Biochemist: How does a nanobody hold on to a surface where acidic side chains, which favor water, lie among leucines and a tryptophan, which favor burial? That is the problem posed by this DUF2188 domain-containing protein from Phyllobacteriaceae.

The target is: MPTVYDKRQDPEGLWEVYDSESDEAVVVDGLPLSGLDESEADEAIEKLNRGELTSDNIPETARSGWPPTKDGL

The starting nanobody is: QLQLVESGGGLVQAGGSMRLSCAASRNSVFLAAGWHRQAPGKQRELVAKIVLDVIIYADSVKGRFTISRDNTKNTVYLQMNSLKVEDTAVYYCAALRVVSREDYWGQGTQVTVSS

A model of the two together, with the target as the first chain:
Amino acid sequence: MPTVYDKRQDPEGLWEVYDSESDEAVVVDGLPLSGLDESEADEAIEKLNRGELTSDNIPETARSGWPPTKDGL
Amino acid sequence: QLQLVESGGGLVQAGGSMRLSCAASRNSVFLAAGWHRQAPGKQRELVAKIVLDVIIYADSVKGRFTISRDNTKNTVYLQMNSLKVEDTAVYYCAALRVVSREDYWGQGTQVTVSS
Repeated sequence: MPTVYDKRQDPEGLWEVYDSESDEAVVVDGLPLSGLDESEADEAIEKLNRGELTSDNIPETARSGWPPTKDGL
Repeated sequence: QLQLVESGGGLVQAGGSMRLSCAASRNSVFLAAGWHRQAPGKQRELVAKIVLDVIIYADSVKGRFTISRDNTKNTVYLQMNSLKVEDTAVYYCAALRVVSREDYWGQGTQVTVSS
């Protein structure tokens, strides 16, 4: 059964991505996807539909010593 | 495009205090944020980072610097106390956006500690 993600505005006009079946905010890396601008909410929905974002408790980057930039600049 | 903007740097006497701020130009969700610094002729080094609720400091600043974030302002702070001449550097904030999975860096703010 496909999960349906949608977006909704808060009273300040920022966006939250939620699961329309549960009516709960989507949580990624332990963070609710709330307080976003509209373009980021749209990006999040696209990535969730494609499986590029998933609900996880602890992100790998937190344990791997972020930020892992090559040039350090 | 999202940009990180540092502020609060400047000149301070050794033993003094200073607070740096880093604000995002657009509303976003950040998994992580932190501060790095680069002194002239040296490599950029980690100063402090906060990942979710986990905070890590470089040994050279433990007990003197405090990183914090204000969720209502989408802003990260570095409180620097007991400053030493060796703390003189350009300080950069960095952040990891949850949705893009990309790192963002500020332009840097100069901190100069005079003896």

Structural biologist: It has to balance polar pairing with nonpolar packing. All structures here, and all verdicts on binding, are computed rather than measured. Numbering is sequential along each chain, and each design modifies the running best, initially the starting nanobody.

Biochemist: Is R97→K/D103→F an improvement or a regression?

Structural biologist: A predicted regression. In CDR3, R97 forms a salt bridge with target E40, and D103 hydrogen-bonds to target W66. Lysine keeps the charge with different geometry, while phenylalanine cannot make that hydrogen bond. Either might matter, but the variant cannot be placed reliably.

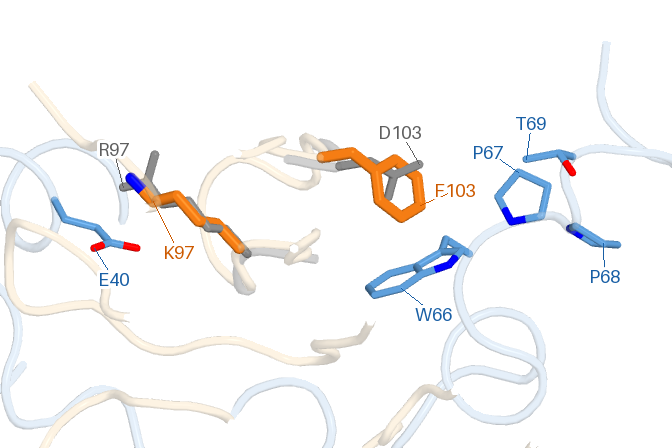
R97→K/D103→F is shown with old side chains in gray, new ones in orange, and target residues, including E40 and W66, in blue. Throughout, dashed lines are the polar contacts of just the one model drawn; the discussion ignores those that don't recur across predictions.

Biochemist: My colleague expects V29→Q/A32→Y to bind more poorly. Is that true?

Structural biologist: Yes, according to the prediction. In CDR1, V29 rests against target L31 and L36, and A32 against target W66. The new arrangement is uncertain, but glutamine may be too polar for those leucines, or tyrosine too large for alanine's place.

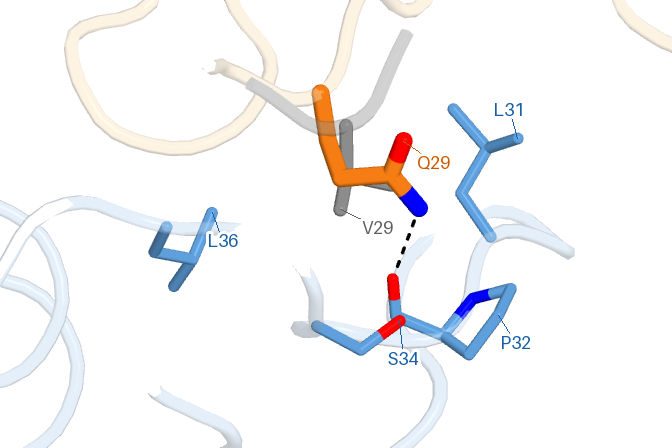
V29→Q is shown with target L31, P32, S34 and L36.

Biochemist: Would R26→I/R101→E be expected to lose grip on the target?

Structural biologist: Yes, its predicted grip loosens greatly. R26 in CDR1 pairs with target D37, and R101 in CDR3 with target D29. No dependable pose emerges, but neither replacement can keep its salt bridge, and glutamate could repel the aspartate.

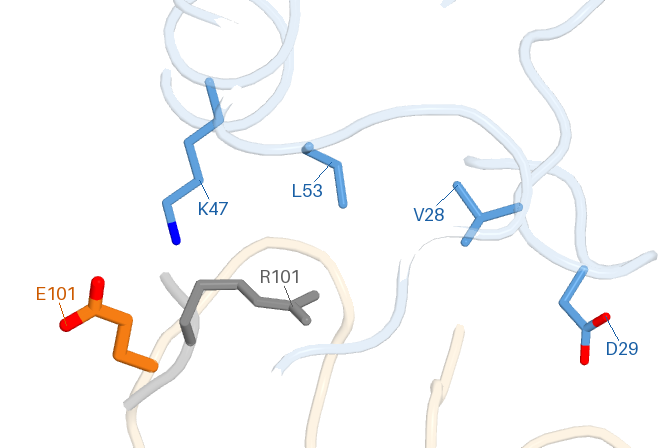
R101→E appears with target V28, D29, K47 and L53.

Biochemist: Is weaker binding predicted for L52→G/V99→I?

Structural biologist: No, far better binding is predicted, and this becomes the running best. In CDR3, I99 keeps valine's packing against target E40, E43 and A44 and its backbone hydrogen bond to target K47, and also reaches target L36. In CDR2, G52 gives up leucine's contact with target L31.

Binder N27 gains packing with target L36 and a backbone-to-backbone hydrogen bond with target D37, while binder R26 switches its salt bridge from target D37 to E40. Isoleucine's extra carbon plausibly fills space better, but the changes arrive together, so neither earns sole credit.

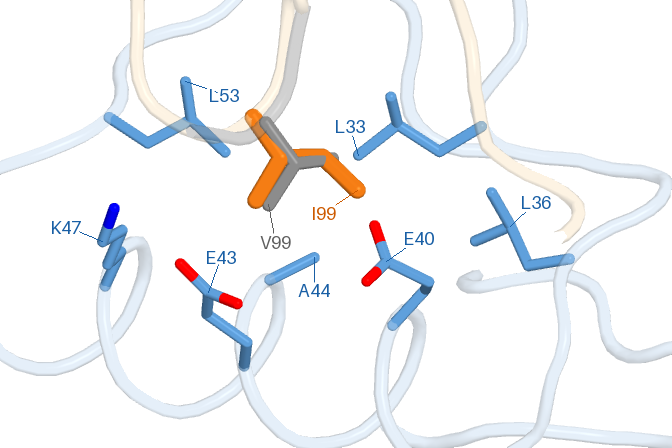
V99→I is shown among target L36, E40, E43, A44 and K47.

Biochemist: How does L96→F/S100→Y change the computed affinity?

Structural biologist: It is predicted to lower it sharply. In CDR3, F96 lies against target W66 as leucine does. S100 only grazes target K47, whereas Y100 packs against target E43 and hydrogen-bonds to it. Binder R97 loses its salt bridge to that glutamate, so tyrosine may be displacing a useful partner.

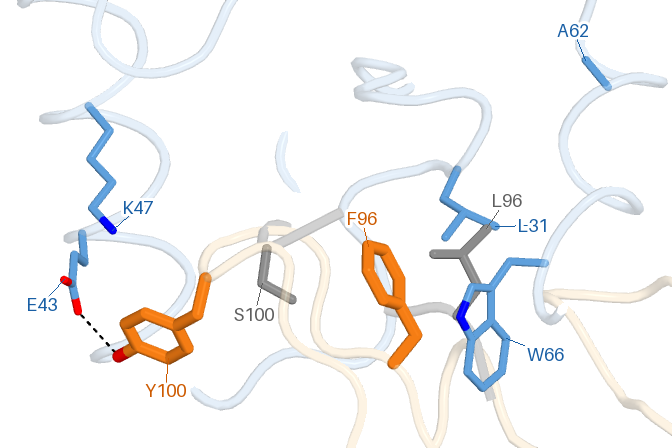
L96→F/S100→Y appears with target E43, K47 and W66.

Biochemist: Does A32→L/S100→Y improve on the running best, or regress?

Structural biologist: It regresses badly in the prediction, with no trustworthy pose. Binder A32 sits against target W66, where leucine may not fit. Tyrosine again replaces the lightly engaged binder S100, making it a suspect too.

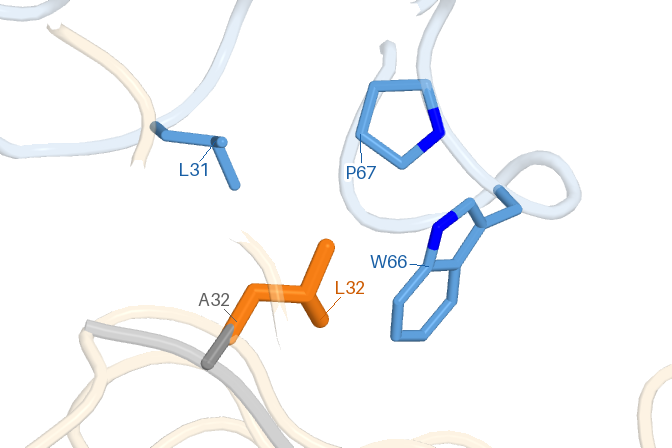
A32→L is shown near target L31, W66 and P67, with the old binder laid onto the new pose.

Biochemist: Is my colleague right to expect poorer binding from F30→V/I99→T?

Structural biologist: Yes, computed binding is much poorer. Position 30 in CDR1 only brushes target L31 with either side chain. Binder T99 keeps the backbone hydrogen bond to target K47 but loses isoleucine's packing against target L36, E40, E43 and A44. That suggests this patch wants nonpolar bulk despite its glutamates, whose methylene groups offer a packing surface.

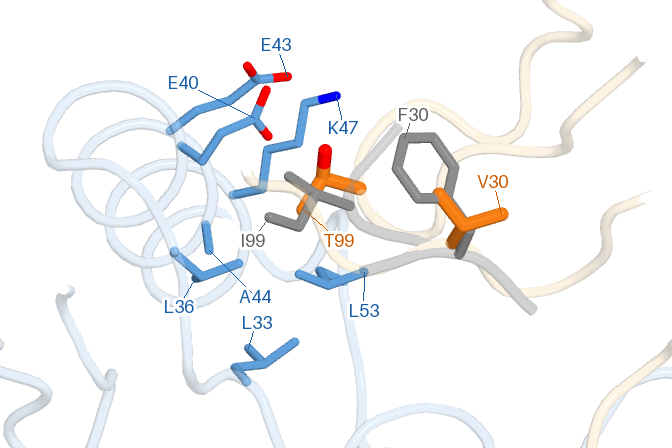
F30→V/I99→T appears with target L36, E40, E43, A44 and K47.

Biochemist: If A95→M/V98→K were made, would its grip be expected to loosen?

Structural biologist: Yes, a large loss is predicted. In CDR3, A95 scarcely meets target W66, while V98 packs against target V28. Lysine would bring a charge to that nonpolar contact, and methionine might crowd the loop, though there is no reliable pose to confirm either.

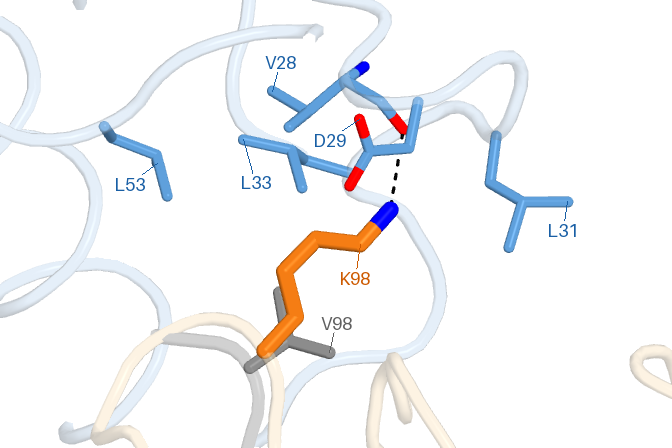
V98→K is shown with target V28, D29, L31, L33 and L53.

Biochemist: Should one expect A33→M/L96→F to bind less well?

Structural biologist: No, better binding is expected, and both changes join L52→G/V99→I in the running best. Binder F96 retains leucine's contact with target W66, now ring against ring. In CDR1, A33 skims that tryptophan, and M33 has no persistent target contact. The pose shifts: binder A94 gains target L73, while binder H36 loses target P67 and binder K49 loses target W66.

These contacts do not clearly explain the gain. Still, F96 is evidently acceptable here, which adds to the suspicion that S100→Y hurt their earlier pairing.

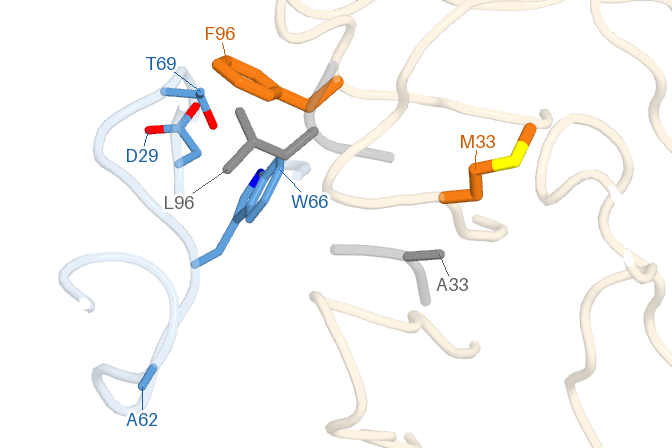
A33→M/L96→F appears with target D29, A62, W66 and T69.

Biochemist: What does F30→R/L31→H do to the modelled affinity?

Structural biologist: Predicted affinity falls steeply. In CDR1, R30 engages more than the peripheral F30, hydrogen-bonding to the backbone of target G35 and forming a salt bridge with target E40. But binder L31 packs against target D29, L31 and W66, and histidine keeps none of that. The pose moves, and binder N27 loses its backbone hydrogen bonding with target D37. The new polar contacts apparently cannot repay those losses.

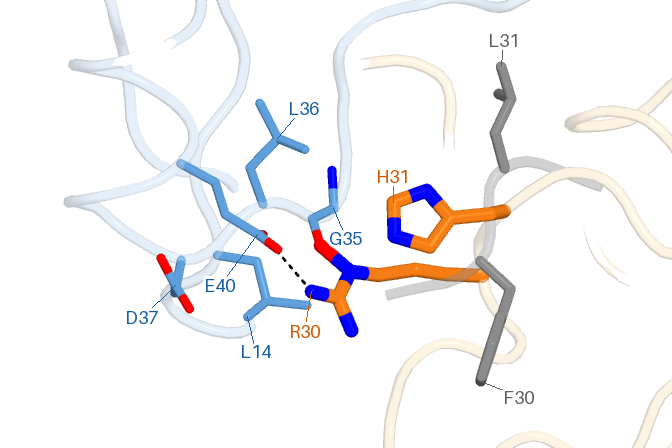
F30→R/L31→H is shown near target G35, D37 and E40, with the old binder laid onto the new pose.

Biochemist: Is V98→I/S100→F a step forward or back?

Structural biologist: A long step back, as modelled. Binder V98 contacts target V28, and binder S100 hardly reaches target K47. Their replacements cannot be located with confidence. Every design so far with an aromatic residue at 100 fares poorly, hinting that a ring is unwelcome there, although isoleucine could also crowd position 98.

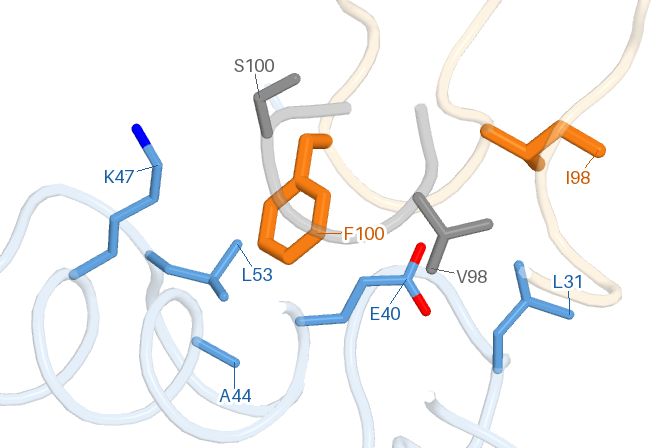
V98→I/S100→F appears near target L31, A44, K47 and L53, with the old binder superimposed on the new pose.

Biochemist: My colleague expects F30→Y/L31→I to weaken binding. Your opinion?

Structural biologist: The prediction agrees, by a wide margin. Binder Y30, like phenylalanine, makes only glancing contact with target L31. Binder I31 still meets that leucine but loses target D29 and W66, and in the shifted pose binder A94 trades target L73 for W66. Leucine and isoleucine differ only in branching, so shape may matter at 31 as well as hydrophobicity.

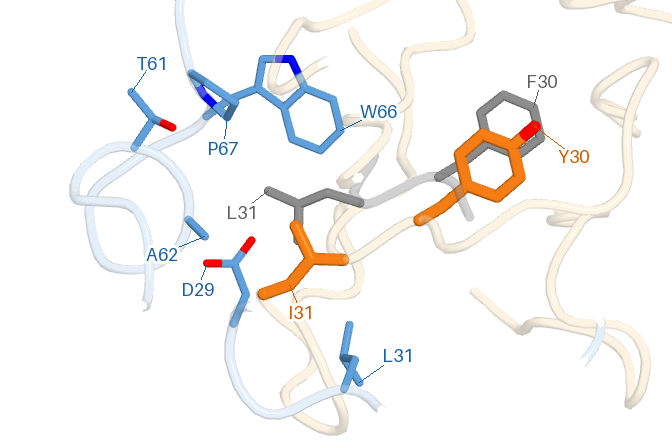
F30→Y/L31→I is shown with target D29, L31 and W66.

Biochemist: Would V54→R/R97→D slacken the binder's predicted hold?

Structural biologist: Yes, the modelled hold is far weaker. In CDR2, V54 has no lasting target contact, and R54 merely grazes target T61. Binder R97 forms salt bridges with target E40 and E43, despite the like charge of target K47 nearby, while D97 has no stable partner. The binder shifts, and its N27 loses backbone hydrogen bonding with target D37. Reversing the charge beside those glutamates is the likelier cause.

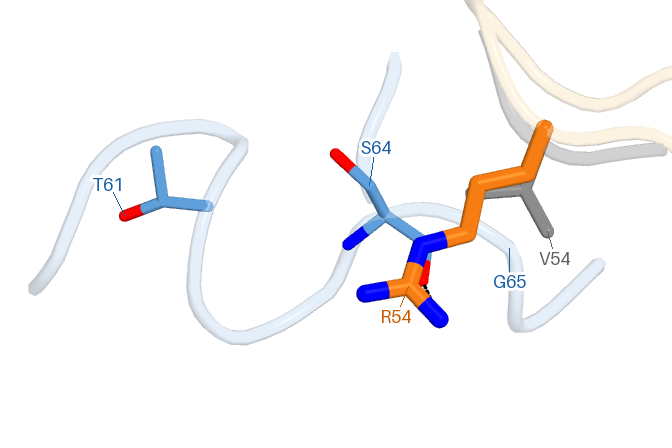
V54→R appears near target T61, S64 and G65, with the old binder laid onto the new pose.

Biochemist: Would I99→K/D103→S be expected to bind less well?

Structural biologist: Yes, much weaker binding is predicted. In the running best, I99 nestles against target L36, E40, E43 and A44, and D103 touches target L73. Lysine might seem suited to the glutamates, but it probably sacrifices isoleucine's compact fit, and serine may fall short of the leucine. The pose is too uncertain to say.

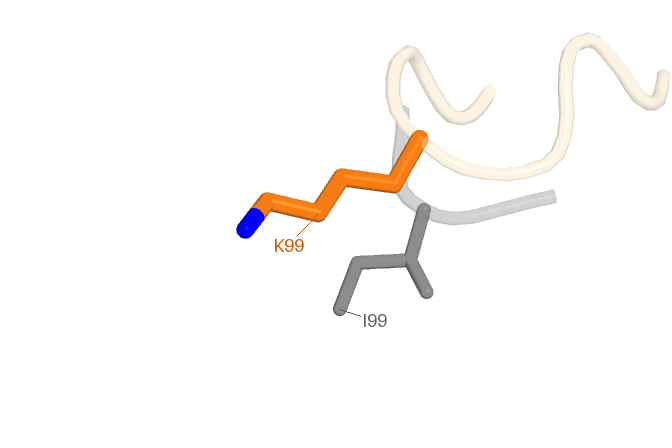
I99→K is shown with the old binder laid onto the new pose and no target residue close enough to draw.

Biochemist: How does A32→G/I99→V affect predicted affinity?

Structural biologist: It lowers the computed affinity considerably. Binder G32 lacks alanine's methyl group and nearly loses touch with target W66. Binder V99 still meets target E40, E43 and A44 but misses target L36, which binder N27 also loses. New contacts, including binder R26 pairing with target D37, apparently do not compensate. Trimming even one carbon may be costly at either position.

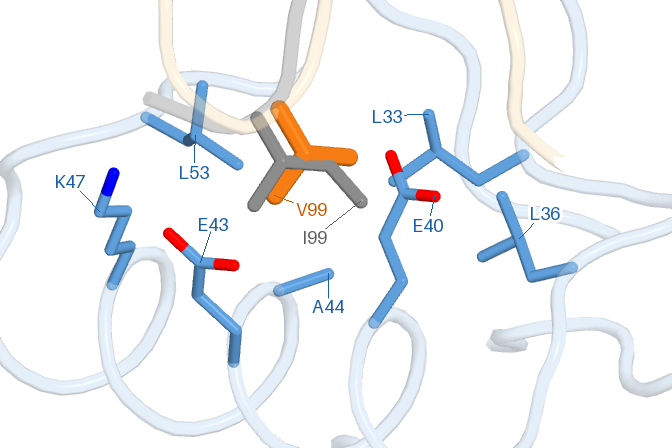
I99→V appears among target L36, E40, E43, A44 and K47.

Biochemist: For computed binding, is F30→Y/F96→M an improvement or a regression?

Structural biologist: A large predicted regression, without a dependable pose. Binder F30 has little contact with target L31, whereas binder F96 lies against target W66. Flexible methionine may be a poor substitute for that ring, although tyrosine could also disturb CDR1.

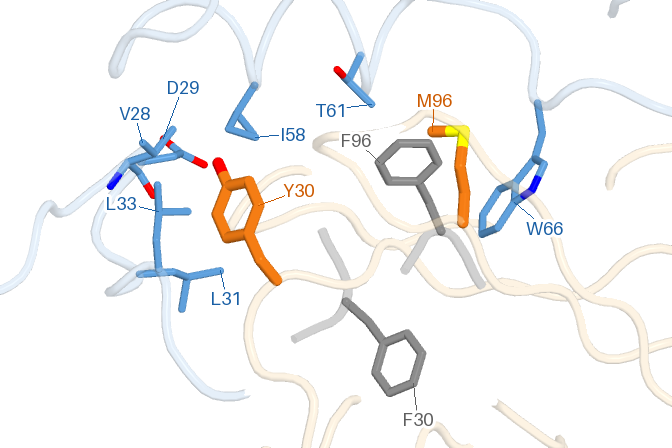
F30→Y/F96→M is shown near target D29, L31 and W66, with the old binder superimposed on the new pose.

Biochemist: And is F96→M/D103→M a poorer binder, as my colleague expects?

Structural biologist: Yes, it is predicted to be far poorer. It replaces binder F96 beside target W66 and binder D103 beside target L73, and where the methionines settle is unclear. Both designs containing F96→M fare badly, which fits a preference for the ring without isolating it.

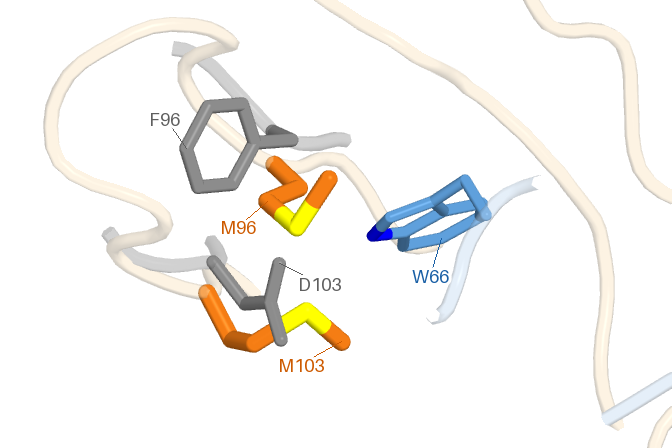
F96→M/D103→M appears with target W66, with the old binder laid onto the new pose.

Biochemist: Which design is best overall?

Structural biologist: The one carrying A33→M/L52→G/L96→F/V99→I. It is predicted to bind far better than the start, and its interface is modelled with confidence.

Its sequence is: QLQLVESGGGLVQAGGSMRLSCAASRNSVFLAMGWHRQAPGKQRELVAKIVGDVIIYADSVKGRFTISRDNTKNTVYLQMNSLKVEDTAVYYCAAFRVISREDYWGQGTQVTVSS

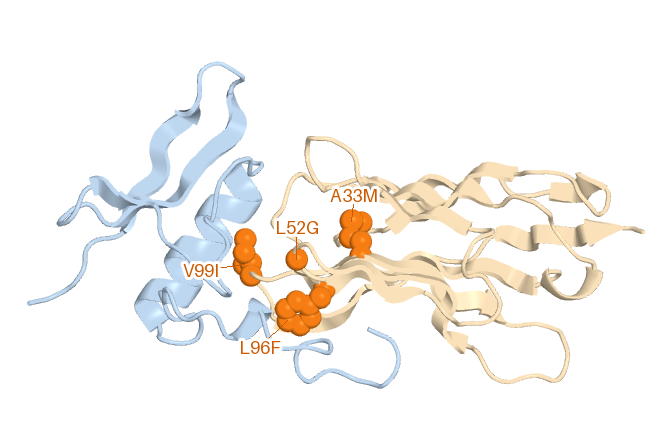
The whole final complex shows the target in pale blue and the binder in pale orange, with side chains that differ from the start as orange spheres.

Biochemist: So what does this target want from a binder?

Structural biologist: The predictions favor closely fitted nonpolar packing bordered by arginines, though the paired changes make each preference an inference. In CDR3, they favor isoleucine at 99 against target L36 and the helix bearing E40, E43 and A44, valine at 98 against target V28, and phenylalanine at 96 against target W66. Binder L31, A32 and V51 also surround that tryptophan.

For polar contacts, they favor binder R97 facing target E40 and E43, binder R101 facing target D29, and a CDR1 position that lets N27 and S28 hydrogen-bond to target D37 and E40, respectively. Binder M33 and G52 accompany the gains without steady contacts of their own.

They disfavor acidic residues at binder 97 or 101, polar or charged replacements at 29, 31, 98 or 99, and aromatic rings at 100. Even conservative changes look risky where the fit is close, so the predictions favor keeping leucine's shape at 31, alanine's size at 32 and isoleucine's reach at 99.